An arginine on a β-strand is the landmark of this site, on a formylglycine-generating enzyme family protein from Xanthomonas. Around it lie two tryptophans and a patch of leucines beside a helix.

Target: VAAPDFTLFCQATGRCTAQAAATPELARAPVRNISLTLARAYLRWLTIGSGGWRYRLPSDAEWLHAAQAASNWRQAEDSNCVPPNASAGDAARAPVSARGRDANPWGLINLTGNVWEWVSTGTGVQARGGSFSSYWSDCTVQASRADNGSAQPDVGLRVLRELP

Starting 65-residue minibinder: MIKILLFVQGDYVVIILLKDDGSAAKARLPRDSSKEEARAIMLKTLKEHVGTIFTEEEIKEFEEL

Predicted starting complex, target first:
């Protein structure tokens, strides 16, 4: 979910304040620093306003299956992760706008790196794919982390749309 | 049985028509497409893969939704 798309929800409902882009080239960077409670409110808002679509988090299995794309794909070459030889404090790290060059075989972009993405595990969540703070070797489709749904600077979400 | 996954990706939606054995067909549609347009693209994609990924029975089941 890009930050501008989430901003529409904030403006319409008053439940949050807009996230400002640091520069114009970051204008489509993913939303972050939101709680799971707020993210679920966003999904309900999308569902109500869609004229018959339902929006939810992917399950862990759905995310992983789509990321693997019936292939041996593991990581985008342009993944926004910590490079193997970088010092952790060399520069401020942040998410970037989505890039189309290194999509997986099914056309999904930024699955690895940039921000962790919540996946449903029943009533709770896990985080998938790694983030801009993840070490390069851990920034793969297999990356998984326990998560309590708190607002974090490197966690966002990807949405599924369903026909009811 | 066919599972339908619709991933929103910027200005388009990635459609994944997924079978239990992990085989899948994929398509794209504009994000602002209607439900009717989405169904038409899904049905076209299913018919393009009849006899390879999907069966005629599975396509009939989809049409009943």
């Amino acid at each position: 979910v890009a930050a501008p798309d989430f901003t529409l929800f904030c403006q319409a409902t008053g439940r949050c304040t807009a996230q400002a882009a640091a520069t114009p080239e970051l204008a489509r960077a993913p939303v972050r620093n939101i709680s799971l409670t707020l993210a679920r409110a966003y999904l309900r808002w999308l569902t109500i306003g869609s004229g018959g679509w339902r929006y939810r988090l992917p399950s862990d299995a759905e995310w992983l299956h789509a990321a693997q794309a019936a292939s041996n794909w593991r990581q985008a070459e342009d993944s926004n992760c910590v490079p193997p030889n970088a010092s952790a404090g060399d520069a401020a790290r942040a998410p970037v706008s989505a890039r189309g060059r290194d999509a997986n075989p099914w056309g999904l972009i930024n699955l690895t790196g940039n921000v962790w993405e919540w996946v449903s595990t029943g009533t709770g969540v896990q985080a998938r794919g790694g983030s801009f703070s993840s070490y390069w070797s851990d920034c793969t489709v297999q990356a998984s982390r326990a998560d309590n749904g708190s607002a974090q600077p490197d966690v966002g979400l990807r949405v599924l749309r369903e026909l009811p | 049985m066919i599972k339908i996954l619709l991933f929103v990706q910027g200005d388009y939606v990635v459609i994944i028509l997924l079978k239990d054995d992990g085989s899948a067909a994929k398509a794209r549609l504009p994000r602002d497409s209607s439900k009717e347009e989405a169904r038409a693209i899904m049905l076209k994609t299913l018919k393009e893969h009849v006899g390879t990924i999907f069966t005629e029975e599975e396509i009939k089941e989809f049409e009943e939704l």

All structures and effects on binding described here are computed, not measured.

The binder's first strand pairs with the target's, Leu6 making a backbone hydrogen bond to that arginine, Arg161, and Val8 another to Val159. Between them, binder Phe7 rests against the target's Pro58, Ala66, Leu108, Arg158 and Leu160. The binder's other strands reach target His65 and Trp106, and its helix covers Trp53 and Leu163. Each variant is compared with the baseline, the best design so far.

## Variant 1: V14W/L18Y

Let's talk about V14W/L18Y. Predicted binding hardly changes. On the binder's second strand, Trp14 lies against target Gly107 where valine touched Leu108, and Tyr18 keeps leucine's contact with target His65. New hydrogen bonds form to the target's loop backbone, but binder Lys3 loses its salt bridge to Glu62. Both positions seem to have room for rings without profiting from them. The baseline stays.

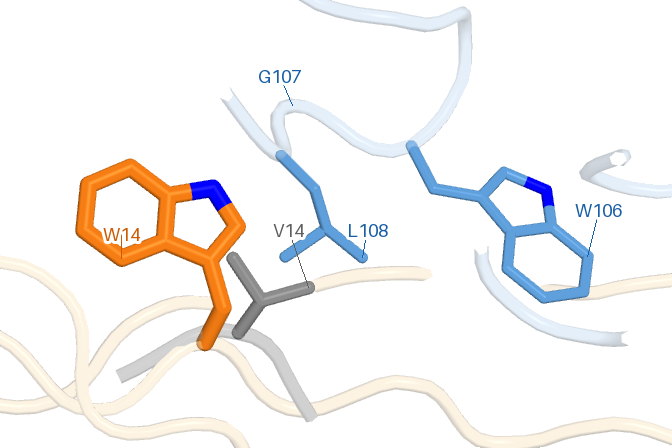
V14W beside target Trp106, Gly107 and Leu108, with the old side chain gray, the new one orange and target residues blue. In every panel, a dashed line is a polar contact in that particular model; the text goes by what most predictions agree on, which may be fewer bonds.

## Variant 2: L6F/S33T

What L6F/S33T produces is weaker predicted binding. Binder Phe6 sits against target Trp53 and Arg161 as leucine did, with the backbone hydrogen bond intact. In the binder's loop, Thr33 gives up serine's faint touch on Trp53. Such small differences do not explain the decline, and neither mutation is kept.

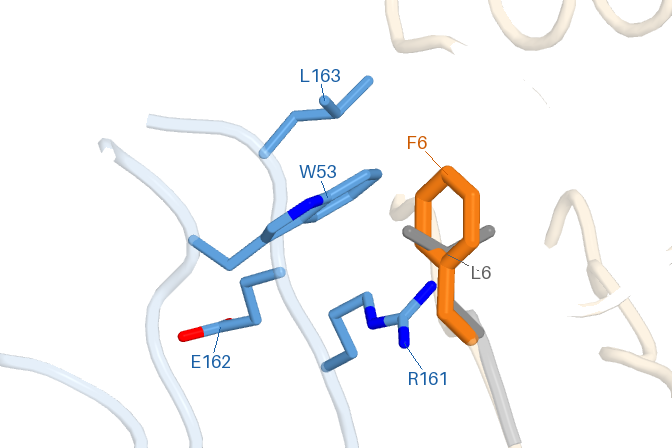
L6F with target Trp53, Arg161, Glu162 and Leu163.

## Variant 3: F7D/S34I

In the predictions, F7D/S34I severely compromises binding, and the binder has no reliable placement. Its Phe7 occupied a largely hydrophobic pocket, whereas Ser34 only grazed target Trp53. Aspartate is the likelier cause, since it would leave much of the pocket empty and bring a charge that is costly to strip of water. The pair is dropped.

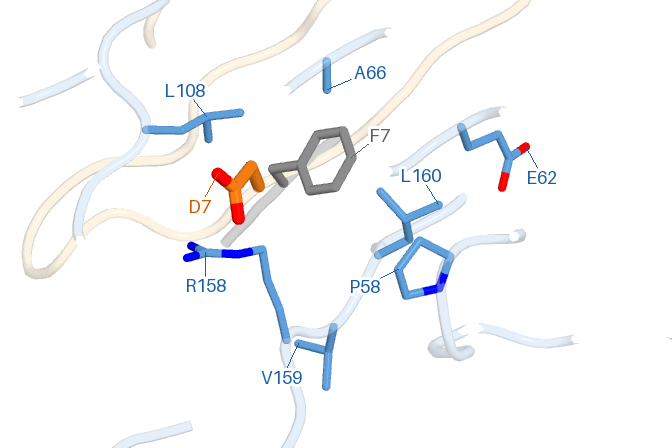
F7D, laid onto the earlier design's pose, among target residues including Ala66, Leu108, Arg158 and Leu160.

## Variant 4: G22A/K35R

Next comes G22A/K35R. It leaves predicted binding about the same. On the binder's helix, Arg35 meets target Gly52, Trp53 and Leu163 just as lysine did, one long, positive side chain standing in for another. Binder position 22 remains peripheral, brushing only target Ala70 as alanine, while neighboring Asp21 picks up contact with His65. The baseline is unchanged.

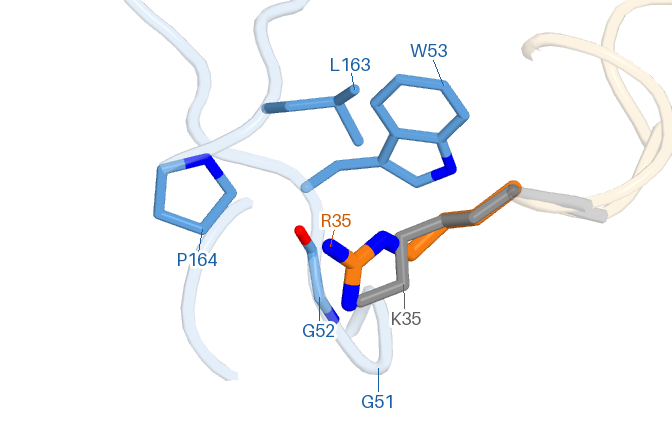
K35R near target Gly52, Trp53 and Leu163.

## Variant 5: L5Q/L18M

What L5Q/L18M yields is essentially unaltered predicted binding. Binder Gln5 still touches target Glu62 but loses leucine's contact with Leu160, and Met18 takes over against His65. The salt bridge from binder Lys3 disappears again with no net cost, which suggests that this edge of the interface is forgiving. Neither mutation carries forward.

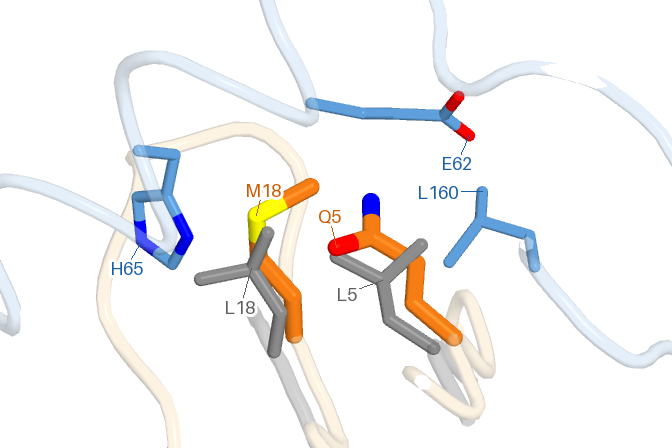
L5Q/L18M with target Glu62, His65 and Leu160.

## Variant 6: V8Y/V14N

As modelled, V8Y/V14N weakens binding drastically, leaving no dependable pose. Binder Val8 had paired with and leaned on target Val159, while Val14 touched Leu108. Valine's branched side chain favors strands. Tyrosine may crowd the pairing, and asparagine is a poor strand former and a polar neighbor for leucine. Either could be responsible, and both valines stay.

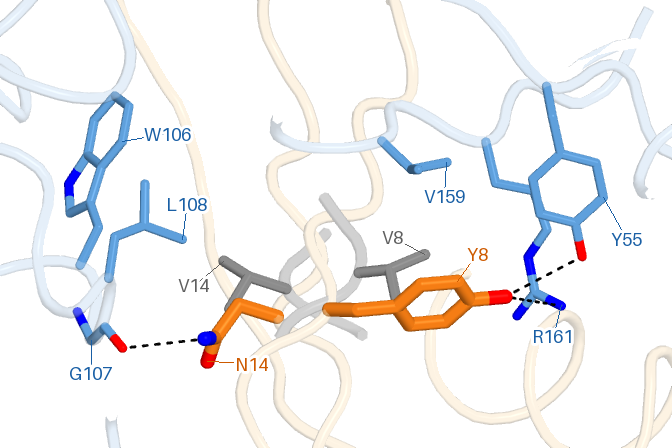
V8Y/V14N near target Tyr55, Leu108, Val159 and Arg161.

## Variant 7: R28E/R39Y

Consider R28E/R39Y. It makes little difference to predicted binding. The binder's Arg28 only skimmed target Gly107, and glutamate makes no lasting contact. Binder Tyr39 reaches from the helix to target Leu163, a contact arginine lacked, while Leu5 slips off the target's Leu160. An added hydrophobic contact at the rim need not improve the whole, and the baseline holds.

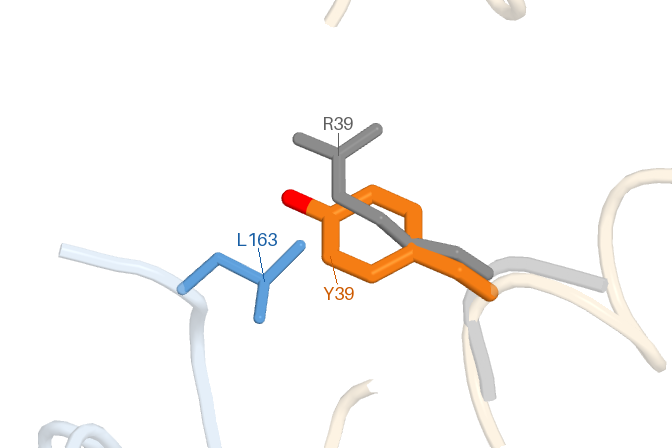
R39Y beside target Leu163.

## Variant 8: L6D/Q9Y

What L6D/Q9Y brings is far weaker predicted binding, with no trustworthy arrangement of the complex. Both mutations fall on the binder's pairing strand. Aspartate might seem a match for target Arg161, but it is short, disfavors strands and offers Trp53 little surface. Tyrosine removes the amide with which binder Gln9 hydrogen-bonded to target Arg158 and the Ile109 backbone. Either loss could matter, and the variant is discarded.

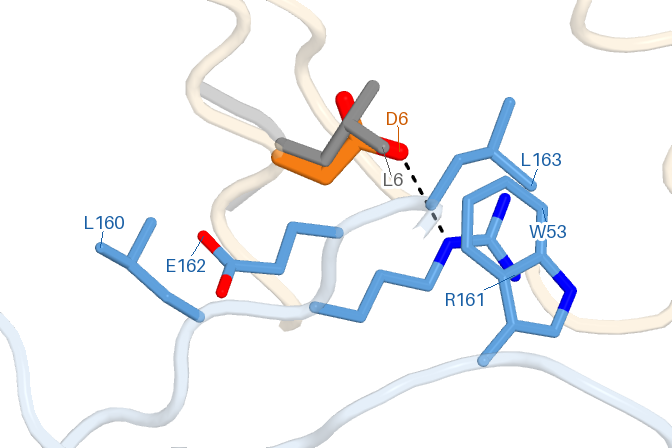
L6D with target Trp53, Leu160 and Arg161.

## Variant 9: I16V/M42Q

By the calculations, I16V/M42Q appears to compromise binding. Binder Ile16 spanned target Ala66 and Trp106, but valine, one carbon smaller, reaches only Trp106. On the binder's helix, polar Gln42 lets go of target Leu163, which methionine covered. Losing two hydrophobic contacts plausibly outweighs a new hydrogen bond from binder Lys35 to the target's Gly51 backbone. The baseline stands.

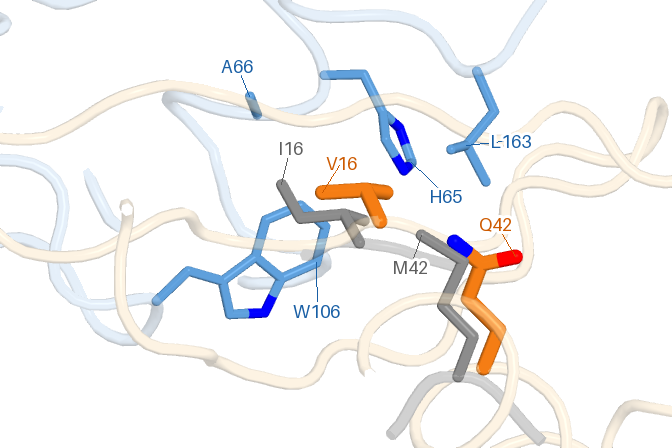
I16V/M42Q with target Ala66, Trp106 and Leu163.

## Variant 10: R31M/A38D

Now take R31M/A38D. It is predicted to hurt binding. In the binder's loop, Met31 trades arginine's salt bridge with target Asp5 for contact with Tyr55, keeping its backbone hydrogen bond to Arg161. Binder Asp38 gains a salt bridge to Arg161 but puts a charge against target Trp53, where alanine sat. That may cost more than the bridge returns, and binder Ile16 also loses touch with Ala66. Both mutations are set aside.

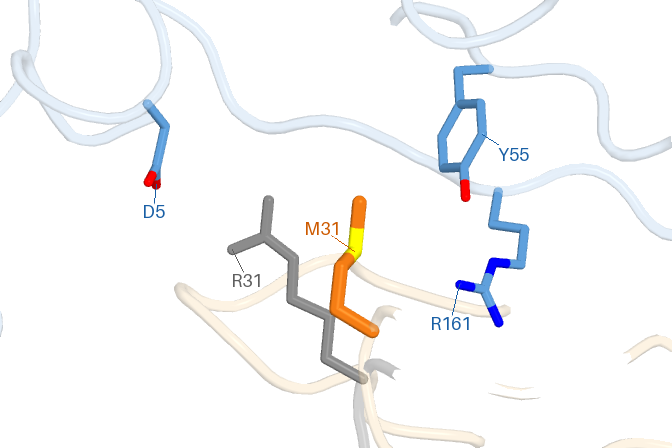
R31M among target Asp5, Tyr55 and Arg161.

## Variant 11: A24S/K35P

What A24S/K35P produces is tighter predicted binding. On the binder's third strand, Ser24 only brushes target His65 and Trp106, where alanine rested on Trp106. Binder Pro35 keeps lysine's contacts with target Gly52 and Trp53 and exchanges Leu163 for Pro164. Proline suits the start of a helix, and its ring may give Trp53 a more rigid partner.

Binder Val8 and Val13 also meet Arg161, and Tyr12 settles on Gly107, hinting at a closer overall fit. The two mutations share the credit and become the baseline.

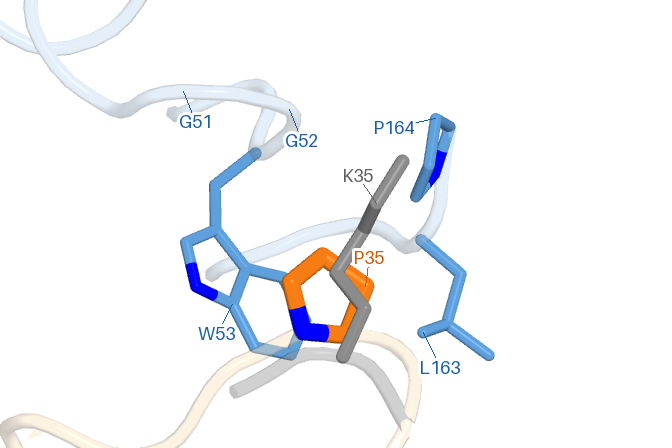
K35P against target Gly52, Trp53 and Pro164.

## Variant 12: L6Q/L29I

In the predictions, L6Q/L29I boosts binding. Binder Gln6 preserves leucine's packing on target Trp53 and Arg161 and its backbone pairing, then adds a hydrogen bond to Arg161. Glutamine seems well suited here, with a nonpolar stem for the ring and a neutral amide for the arginine.

Binder Ile29 lightly touches Arg161, which leucine did not, and the binder's Arg31 no longer sits close to the target's like-charged Arg28 and Arg161. Any of these changes could contribute. Both mutations join the baseline.

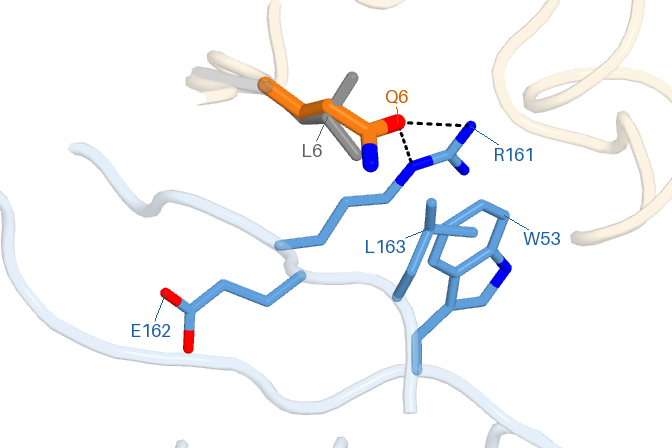
L6Q with target Trp53 and Arg161.

## Variant 13: L17F/S33L

Let's look at L17F/S33L. It lowers predicted binding. Binder position 17 has no steady target contact with either side chain, so any effect is probably through the fold. Binder Leu33 makes a backbone hydrogen bond to target Trp53, where serine grazed Trp53 and Arg161. Farther away, binder Gln9 and Tyr12 stop packing on Leu108 and Gly107, so the extra bulk may shift the fit. The baseline is retained.

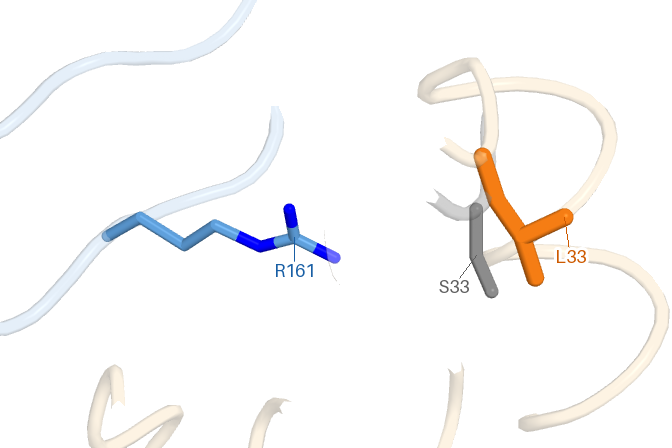
S33L near target Arg161.

## Variant 14: R31A/S34T

What R31A/S34T gives is much the same predicted binding. Binder Ala31 makes the hydrogen bond to target Arg161 that arginine made, since it comes from the backbone, and Thr34 skims Trp53 as serine did. The long, charged side chain at position 31 therefore seems dispensable here. With no gain, the baseline keeps Arg31 and Ser34.

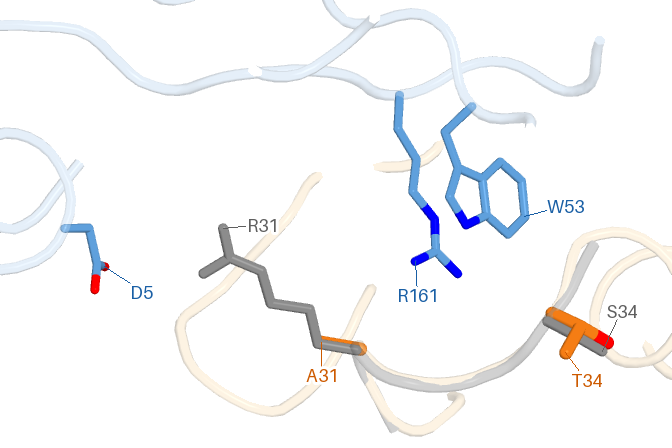
R31A/S34T with target Asp5, Trp53 and Arg161.

## Variant 15: Q6E/F7L

As computed, Q6E/F7L sharply compromises binding. Binder Glu6 retains glutamine's packing and forms a salt bridge with target Arg161. Binder Leu7, however, touches only Ala66 and Leu108, losing phenylalanine's contacts with the target's Pro58, Glu62, Trp63, Arg158 and Leu160. An underfilled pocket is a likely cause, though a charge beside Trp53 may also be costly. The variant is dropped.

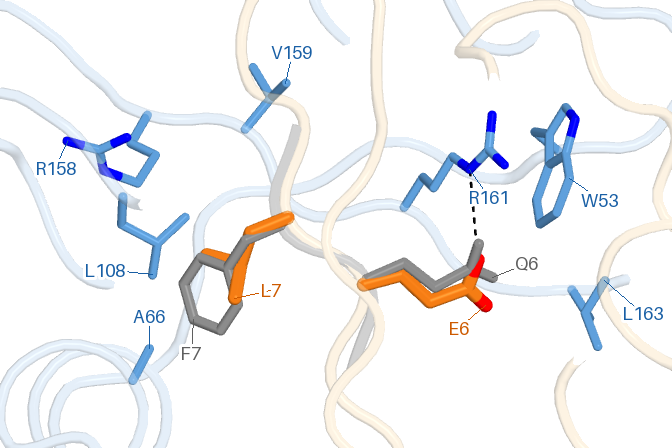
Q6E/F7L with target Trp53, Ala66, Leu108 and Arg161.

## Variant 16: F7M/K26Y

Turn to F7M/K26Y. It is predicted to help binding. Binder Met7 touches less of the pocket than phenylalanine, but holds target Ala66 and Leu108 along with Arg158 and Leu160, which leucine missed. Its longer, flexible chain may reach where a branched one cannot.

On the binder's third strand, Tyr26 replaces lysine against target Trp106, offering a broad aromatic face, and binder Ser33 gains a hydrogen bond to Arg161. Tyrosine could account for the gain with methionine merely tolerated, as neither is tested alone. Both enter the baseline.

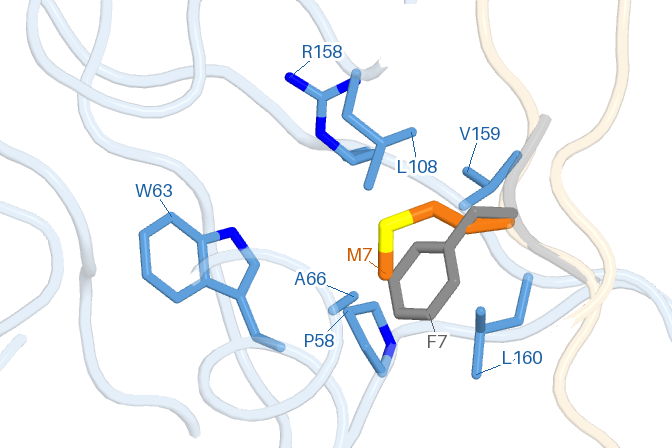
F7M among target residues including Ala66, Leu108, Arg158 and Leu160.

## Variant 17: K3L/S33N

What K3L/S33N produces is weaker predicted binding. Binder Leu3 loses lysine's packing and salt bridge with target Glu62, while Asn33 hydrogen-bonds to Arg161 as serine did. Binder Ser24 also loses a hydrogen bond to target His65, and Arg31 its bridge to Asp5. Earlier variants shed the Lys3 bridge without net harm, so it may not be the whole explanation. The baseline stays.

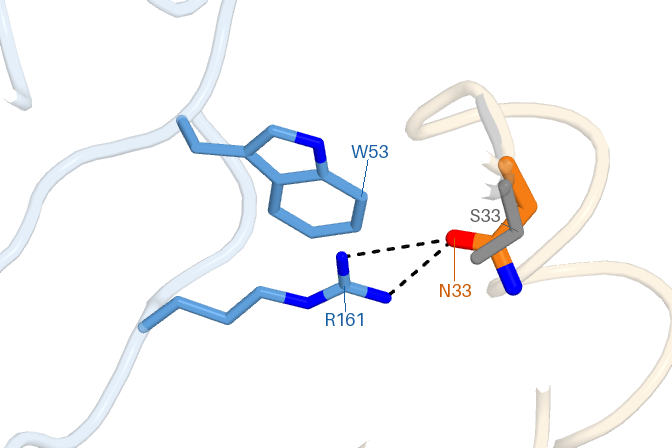
S33N beside target Trp53 and Arg161.

## What the target favors

The best design is variant 16, which carries L6Q/F7M/A24S/K26Y/L29I/K35P and is predicted to bind far better than the start, with a confidently modelled interface.

Final sequence: MIKILQMVQGDYVVIILLKDDGSSAYARIPRDSSPEEARAIMLKTLKEHVGTIFTEEEIKEFEEL

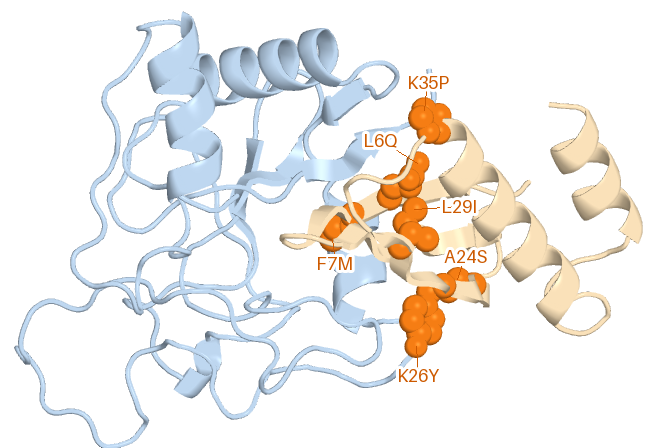
The final complex, with the target pale blue, the binder pale orange and side chains that differ from the start as orange spheres.

Because mutations come in pairs, single-residue preferences are inferences. The predictions favor a binder strand paired with target Val159 and Arg161, with positions 6 to 9 carrying the interface. They favor neutral glutamine at 6 between Trp53 and Arg161, methionine or phenylalanine at 7 reaching Arg158 and Leu160, compact valine at 8, and glutamine at 9 to bond with Arg158 and the Ile109 backbone.

Around that strand, they favor hydrophobic cover from the binder: Ile16 and Tyr26 on target Trp106, Pro35 and Ala38 on Trp53, and Met42 on Leu163. Binder positions 5, 18 and 31 appear more permissive.

The choices to avoid are those found in variants predicted to bind worse: acidic residues at binder positions 6, 7 or 38, leucine at 7, tyrosine at 8 or 9, asparagine at 14, and anything larger than serine at 33. Neither variant that adds a salt bridge to target Arg161 comes out ahead, so the predictions favor close packing and neutral hydrogen bonds around this arginine.